# Mutating a minibinder against HB

The target is HB, from Eubacteriales.

Target sequence: MNKTELIAAVAEDVGVGKKDTEQVLNAFFSTVQETLKQNDKVQIPGFGSFEVRERAARTGRNPHTGETIEIAAAKVPAFKPEKGLKDAIQ

Starting binder: MNKYQKELLKAAEEGDPEGFLKGLKKVAKHADDPKYKAWYEEQAKELETDLENRKKVLMESDDDDEENAAQDAVYTPMEDVAAFLKYQ

Structure prediction before any mutation:
């Protein structure tokens, strides 16, 4: 299921036009993105949470020369499923 | 950097550990230098183990620390290999 198919499925389920449904879903994704940009979580009880995993700066190694390589800090998005979602897909 | 290494670096930039594992196996297969080949294979084995563990822990554990550790672990081999490719 791609984004277009998701919009259609949600629109049919709630009885709302596809255009309005798309606007709501786009606003949802934008809100999640903005929240994660501020290093905050989006917690959806019974479903799961969107969060940022912080990767600390560290050193790696060149496997040939043994020379150290600097690995910059980074942030990565993650989703943590909750029990309600885990149970529903059994 | 050859085409397999370029594709591998792109997968790292996209944050796709499963796609990265696929690309890493290709880079290892086509590596000419036995030392680099062995290192790529070692990283691929580590990442494959980490991905399997993440899948298990996220579905079976209720412990936040265990879940966090499992989610973090898959990025370590990807970061190590990507840093090496960029350093060259």
């Amino acid at each position: 299921m791609n984004k277009t198919e998701l919009i259609a499925a949600v629109a049919e389920d709630v009885g709302v036009g596809k255009k309005d449904t798309e606007q709501v879903l786009n606003a949802f994704f934008s809100t999640v993105q903005e929240t994660l940009k501020q290093n905050d979580k989006v917690q959806i009880p019974g479903f799961g949470s969107f969060e940022v995993r912080e990767r600390a700066a560290r050193t790696g190694r060149n496997p040939h020369t043994g020379e150290t390589i600097e690995i910059a800090a980074a942030k990565v998005p993650a989703f943590k499923p909750e029990k309600g979602l885990k149970d529903a897909i059994q | 950097m050859n085409k397999y290494q370029k594709e591998l670096l792109k997968a790292a930039e996209e944050g796709d550990p499963e796609g990265f594992l696929k690309g890493l196996k290709k880079v290892a297969k086509h590596a000419d230098d036995p030392k680099y080949k062995a290192w790529y294979e070692e990283q691929a084995k580590e990442l494959e183990t980490d991905l399997e563990n993440r899948k298990k822990v996220l579905m079976e554990s209720d412990d936040d620390d265990e879940e966090n550790a499992a989610q973090d672990a898959v990025y370590t081999p990807m970061e190590d290999v990507a840093a090496f490719l960029k350093y060259q």

All structures and binding effects here are model predictions, and experiments might show something different.

## 1. What does L58F do?

In the starting binder, L58 of helix 3 hydrogen-bonds to target K86 through its backbone.

Prediction: The mutation is predicted to be neutral. F58 packs against target F79 and P81, but the backbone bond goes, so the trade may be even. The start remains the running best.

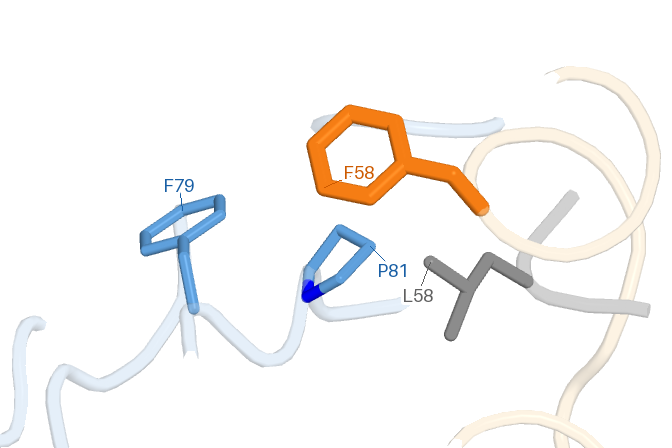
L58F beside target F79 and P81, with the old side chain gray, the new one orange and target residues blue. Throughout, dashed lines are the polar contacts of just the one model drawn; the text follows the consensus of the predictions, so the two can differ.

## 2. How does Y87P fare?

Binder Y87, in helix 4, hydrogen-bonds to target E67 and rests on target I69.

Prediction: Y87P is predicted to weaken binding and is dropped. P87 makes no lasting target contact, and nearby binder contacts with target P63 and H64 are lost. Proline lacks a backbone NH and may distort the helix end.

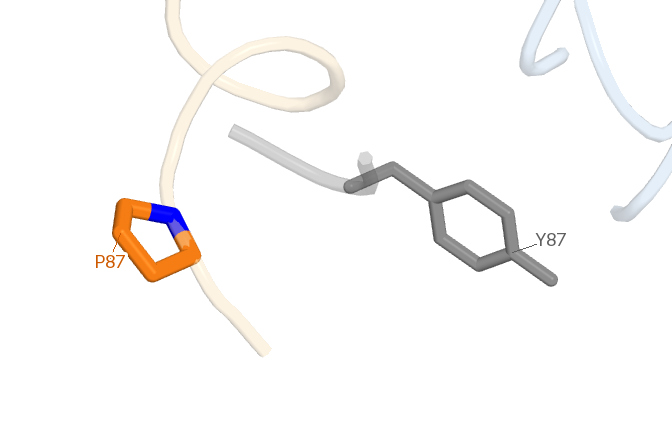
Y87P, with the old binder overlaid on the new pose.

## 3. What about D33N/N68Y/Y75D/F84L?

Binder loop residue D33 grazes target H64. On helix 4, N68 hydrogen-bonds to target R53 and K80, Y75 lies against target R55 and V76, and F84 against target N62 and P63.

Prediction: Predicted affinity falls sharply, so the start stays. No reliable complex emerges, and the loss cannot be assigned to any one mutation.

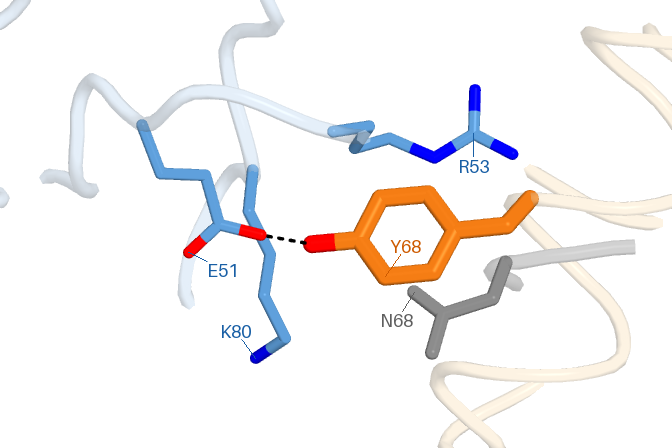
N68Y with target E51, R53 and K80.

## 4. What follows from Y36I/E67R/E79A/F84W?

Binder Y36, in helix 3, packs against target P63 and H64, and F84 against target N62 and P63. On helix 4, E67 forms a salt bridge with target K86, and E79 with target R55 and R58.

Prediction: The set is predicted to be strongly deleterious and is discarded. Its placement is uncertain, but removing two acids and adding an arginine plausibly clashes with this basic surface.

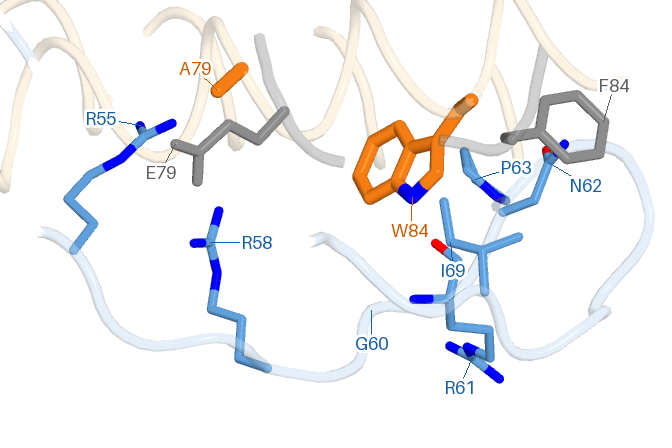
F84W and E79A near target R55, R58, N62 and P63.

## 5. How does E67D/E79W/Y87W compare?

Binder E67 pairs with target K86, E79 with target R55 and R58, and Y87 touches target E67 and I69.

Prediction: These mutations are expected to hurt badly and are not kept. The binder has no dependable pose. One suspect is W79, which cannot balance the arginines' charge.

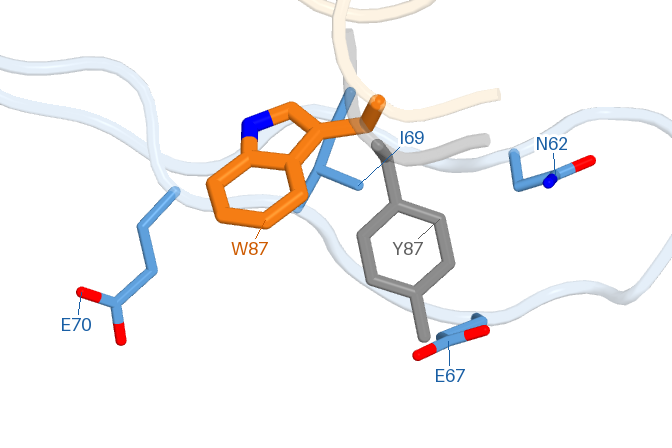
Y87W beside target N62, E67, I69 and E70.

## 6. What is the effect of D72E?

Binder D72, on helix 4, forms a salt bridge with target R53 and a backbone hydrogen bond to target R55.

Prediction: Predicted affinity falls, and D72 stays. E72 keeps both contacts and adds a salt bridge to target R55, while binder K35 loses its bond to the backbone of target P63. These contacts do not clearly explain the decline.

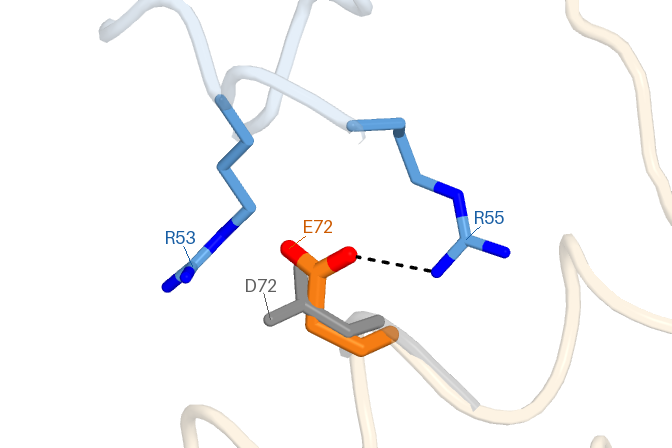
D72E with target R53 and R55.

## 7. Where does L58I/M59S/E79N/F84Y lead?

On binder helix 3, L58 bonds to target K86 and M59 packs against target K86 and I89. Binder E79 bridges target R55 and R58, while F84 rests on target N62 and P63.

Prediction: The combination is predicted to weaken binding greatly and is set aside. No trustworthy pose remains. Losing the charge at 79 could contribute, though nothing here isolates it.

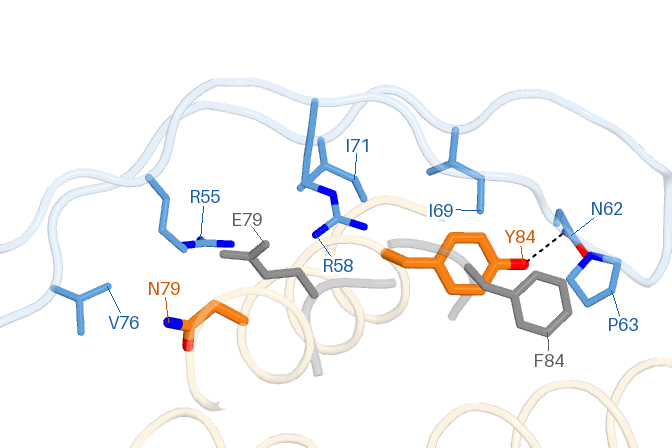
F84Y and E79N near target R55, R58, N62 and P63.

## 8. What does E67Q/D80E/F84L do?

On binder helix 4, E67 pairs with target K86 and D80 with target R58, and F84 sits against target N62 and P63.

Prediction: The trio is predicted to strengthen binding and becomes the running best. Q67 gives up its salt bridge, whereas E80 keeps its own and also packs along target R58. L84 adds contact with target I69, and binder D33 and Y36 gain hydrogen bonds to target H64 and N62, respectively. A closer fit around this target loop may be responsible, though the mutations share the credit.

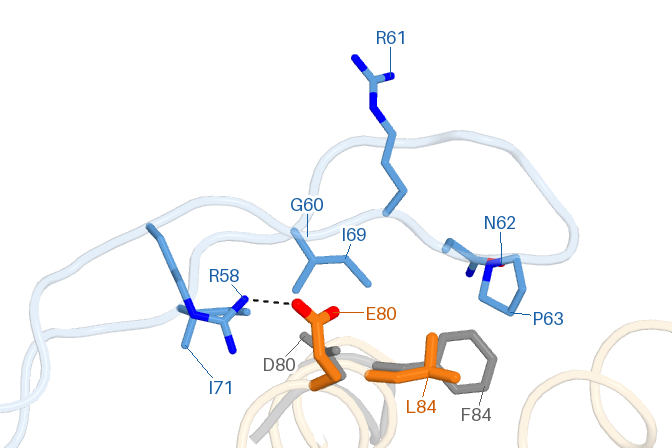
F84L and D80E with target R58, N62, P63 and I69.

## 9. How does Q67F/E80A/L84M fare?

In the running best, Q67 only brushes target K80 and K86, E80 pairs with target R58, and L84 nestles against target N62, P63 and I69.

Prediction: Predicted affinity drops steeply, and the design is discarded. Its docking is unresolved, but alanine cannot form the salt bridge that either acid makes at 80, a possible cause.

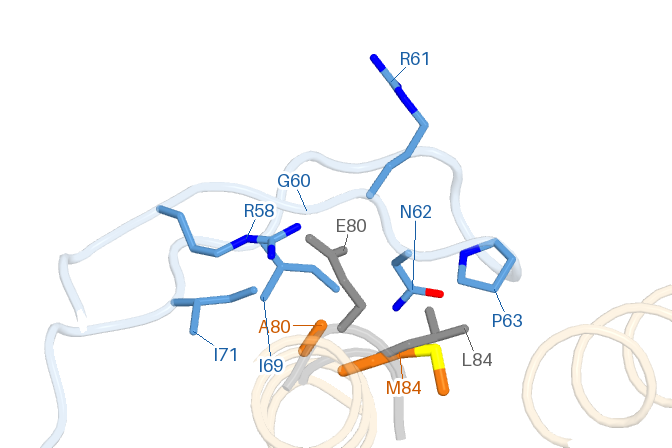
L84M and E80A near target R58, N62, P63 and I69.

## 10. What about Q71D/Y75M/E80D?

On binder helix 4, Q71 hydrogen-bonds to the backbone of target F79, Y75 covers target R55 and V76, and E80 lies along target R58.

Prediction: The changes are expected to hurt, so none carries forward. D71 switches to a salt bridge with target R53, M75 keeps the tyrosine's partners, and D80 retains the charge pair without the packing. Reduced packing may outweigh the new salt bridge.

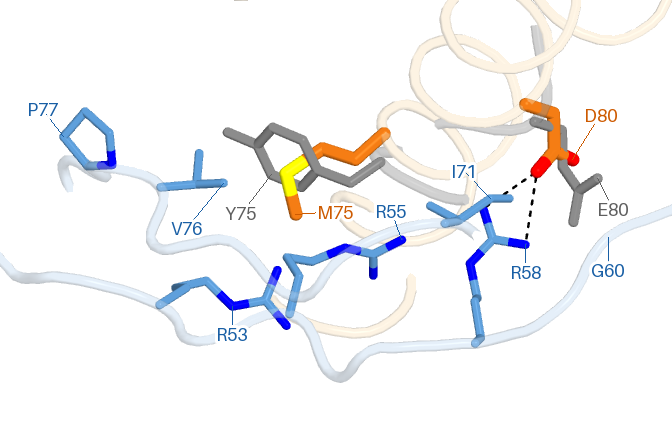
Y75M and E80D with target R55, R58 and V76.

## 11. What comes of K35R/D62N/N68G/E79D?

Binder K35 (helix 3) touches target H64, and loop residue D62 pairs with target K86. Binder N68 bonds to target R53 and K80, and E79 to target R55 and R58.

Prediction: This set is predicted to be deleterious and is dropped. R35 adds a backbone bond to target H64, but N62 trades a salt bridge for a hydrogen bond, G68 hardly reaches its partners, and D79 pairs only with target R55. The thinner polar network is a likely cause.

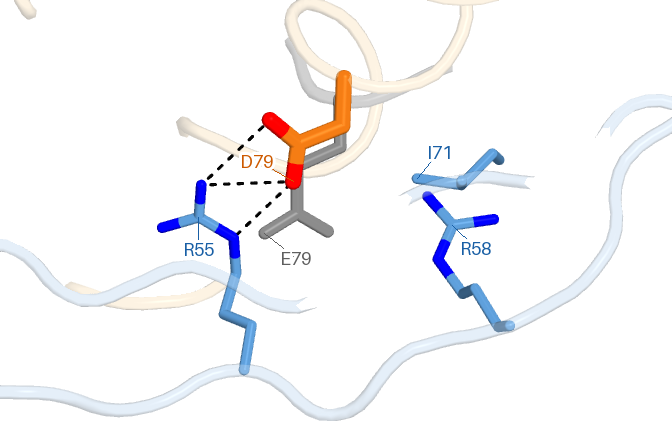
E79D beside target R55, R58 and I71.

## 12. How does M59D/N68W/Y75D/L84S compare?

Binder M59 rests on target K86 and I89, and N68 bonds to target R53 and K80. Binder Y75 packs against target R55 and V76, and L84 against target N62, P63 and I69.

Prediction: A large fall in predicted affinity rules this design out. No binding mode is well defined, perhaps because three packing side chains become small and polar together.

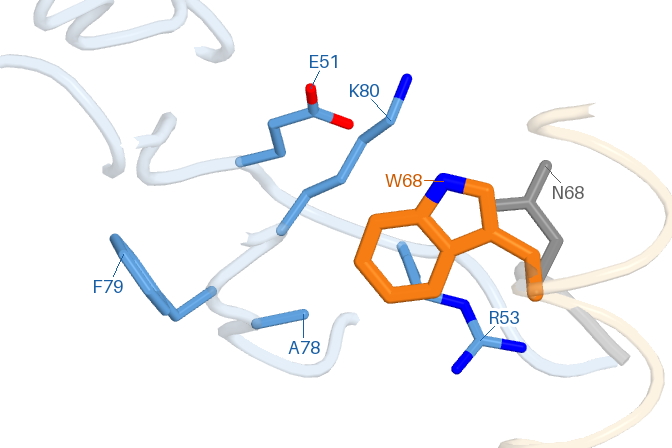
N68W near target E51, R53 and K80.

## 13. What happens with Y36T/L58P/M59I/Q71R?

Binder Y36 contacts target N62, P63 and H64, L58 touches target P81 and K86, M59 meets target K86 and I89, and Q71 bonds to target F79.

Prediction: The mutations are predicted to weaken binding severely and are not adopted. The complex cannot be modelled with confidence. A proline in helix 3 and an arginine facing a basic surface are both possible liabilities.

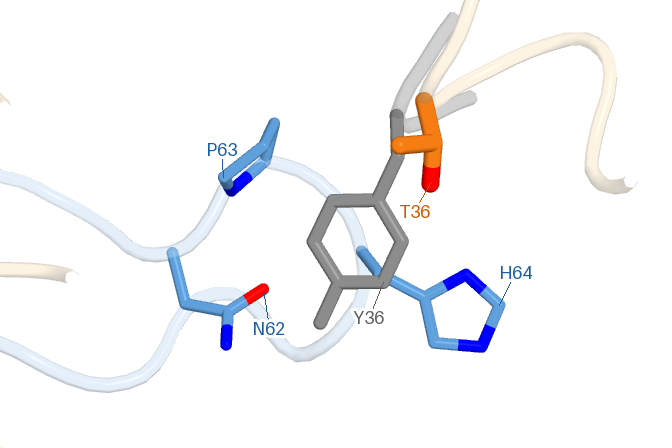
Y36T overlaid on the earlier design's pose, with target N62, P63 and H64.

## 14. What does L58M do?

Binder L58 packs against target P81, and its backbone hydrogen-bonds to target K86.

Prediction: Predicted affinity rises, making this the running best. M58 packs against target K80 instead and, unlike F58 earlier, preserves the backbone bond. Flexible methionine may reach the lysine's hydrocarbon stem without displacing the helix.

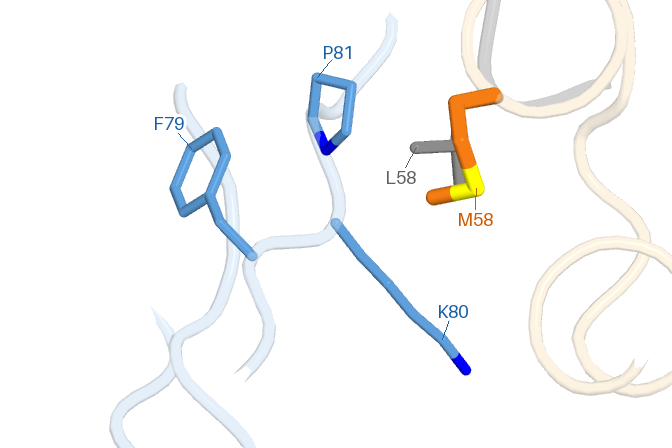
L58M with target F79, K80 and P81.

## 15. How does E79N fare?

Binder E79 lies against target R55 and forms salt bridges with target R55 and R58.

Prediction: This single mutation is predicted to be highly deleterious, so E79 stays. The binder loses any well-defined pose. Asparagine is shorter and uncharged, which suggests that reaching both arginines with an acid anchors the interface. That could also account for designs 4, 5 and 7.

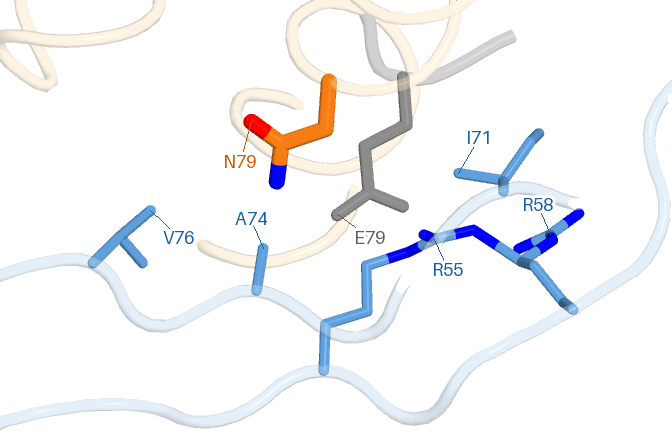
E79N near target R55 and R58.

## 16. What about D62S/Q67D/Y75D?

Binder D62 pairs with target K86, Q67 skims target K80, P81 and K86, and Y75 packs against target R55 and V76.

Prediction: The set is expected to hurt substantially and is rejected. D67 and D75 gain salt bridges to target K80 and R55, respectively, but S62 loses its charge pair and position 75 leaves target V76. Binder Y36 also releases target N62. Extra charge pairs apparently cannot offset these losses.

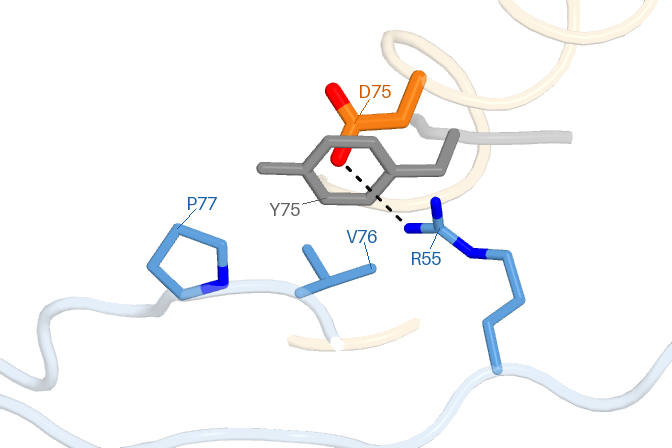
Y75D beside target R55, V76 and P77.

## 17. What is the effect of Q71I?

Binder Q71 hydrogen-bonds to the backbone of target F79.

Prediction: Predicted affinity is about unchanged, and Q71 is retained. I71 packs against target A78 and K80, while binder N68 loses its bond to target R53. New packing may roughly repay the lost hydrogen bonds.

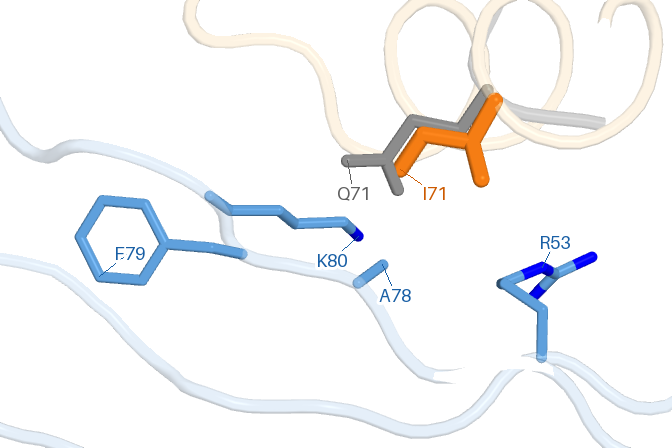
Q71I with target R53, A78, F79 and K80.

## 18. Where does L8A/G15N/K35I/Y87S lead?

Binder L8 (helix 1) and G15 (a loop) have no persistent target contacts. Binder K35 rests on target H64, and Y87 touches target E67 and I69.

Prediction: The combination is predicted to be beneficial and becomes the running best. A8 makes no stable contact, N15 reaches target V76, I35 still packs against target H64, and S87 only grazes target I69. The new contact or the reduced positive charge might help, but neither is isolated. The tyrosine proves dispensable here, suggesting that proline itself was the problem in design 2.

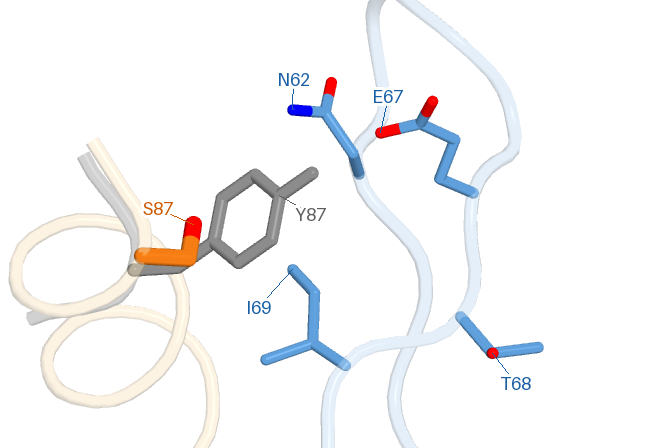
Y87S near target N62, E67, T68 and I69.

## 19. What does D33E/S61N/E79D/L84F do?

In the binder's loops, D33 hydrogen-bonds to target H64 and the S61 backbone to target K86. Binder E79 bridges target R55 and R58, and L84 packs against target N62, P63 and I69.

Prediction: Predicted affinity falls a long way, and the running best stands. N61, D79 and F84 keep their partners, but E33 lets go of target H64, binder Y36 loses target N62, and Q71 loses target F79. A looser hold on the target loop may contribute, though it hardly explains so large a drop.

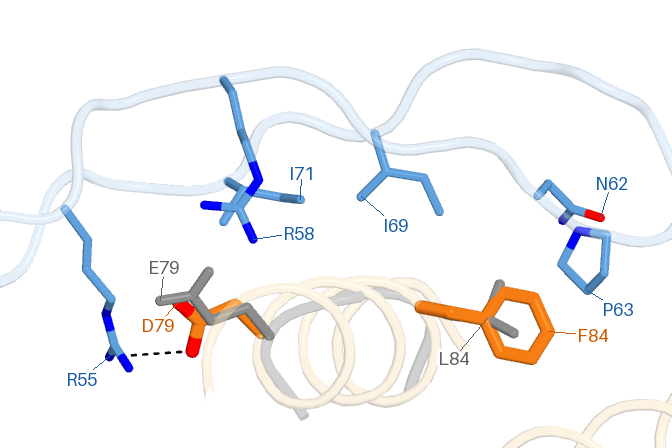
L84F and E79D with target R55, R58, N62, P63 and I69.

## What HB wants from a binder

The overall best is design 18, which carries L8A/G15N/K35I/L58M/E67Q/D80E/F84L/Y87S and is predicted to bind far more strongly than the start.

Final binder: MNKYQKEALKAAEENDPEGFLKGLKKVAKHADDPIYKAWYEEQAKELETDLENRKKVMMESDDDDEQNAAQDAVYTPMEEVAALLKSQ

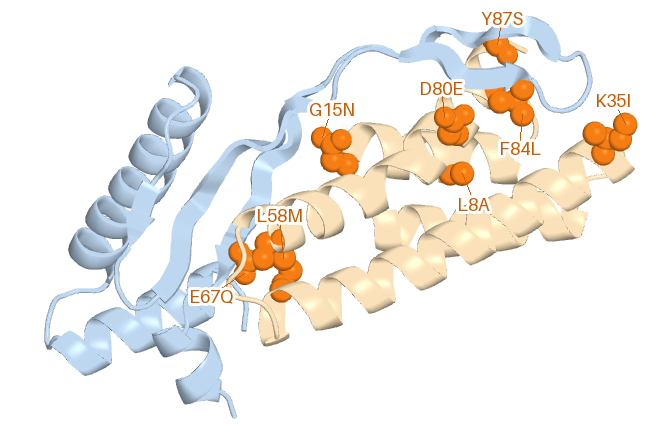
The final complex, with the target pale blue, the binder pale orange and mutated side chains as orange spheres.

The predictions favor precisely placed acids on helix 4, facing target R53, R55 and R58. Glutamate at binder 79 has the clearest support, since every design replacing it fares worse. Aspartate beats glutamate at 72, and the best design has glutamate at 80. Binder D62, D64 and N68 supply polar partners for target K86 and K80.

The favored packing puts methionine at binder 58 against target K80 and tyrosine at 75 over target R55 and V76. Binder Y36, W39 and L84 gather around target P63, with D33 bonding to target H64. Apart from 58, these preferences rest on contacts or grouped mutations. Binder 71 accepts glutamine or isoleucine, and 67 and 87 can give up their original contacts.

The predictions argue against neutralizing binder 79, putting proline in the helices, or trading packing side chains for aspartate merely to gain a salt bridge.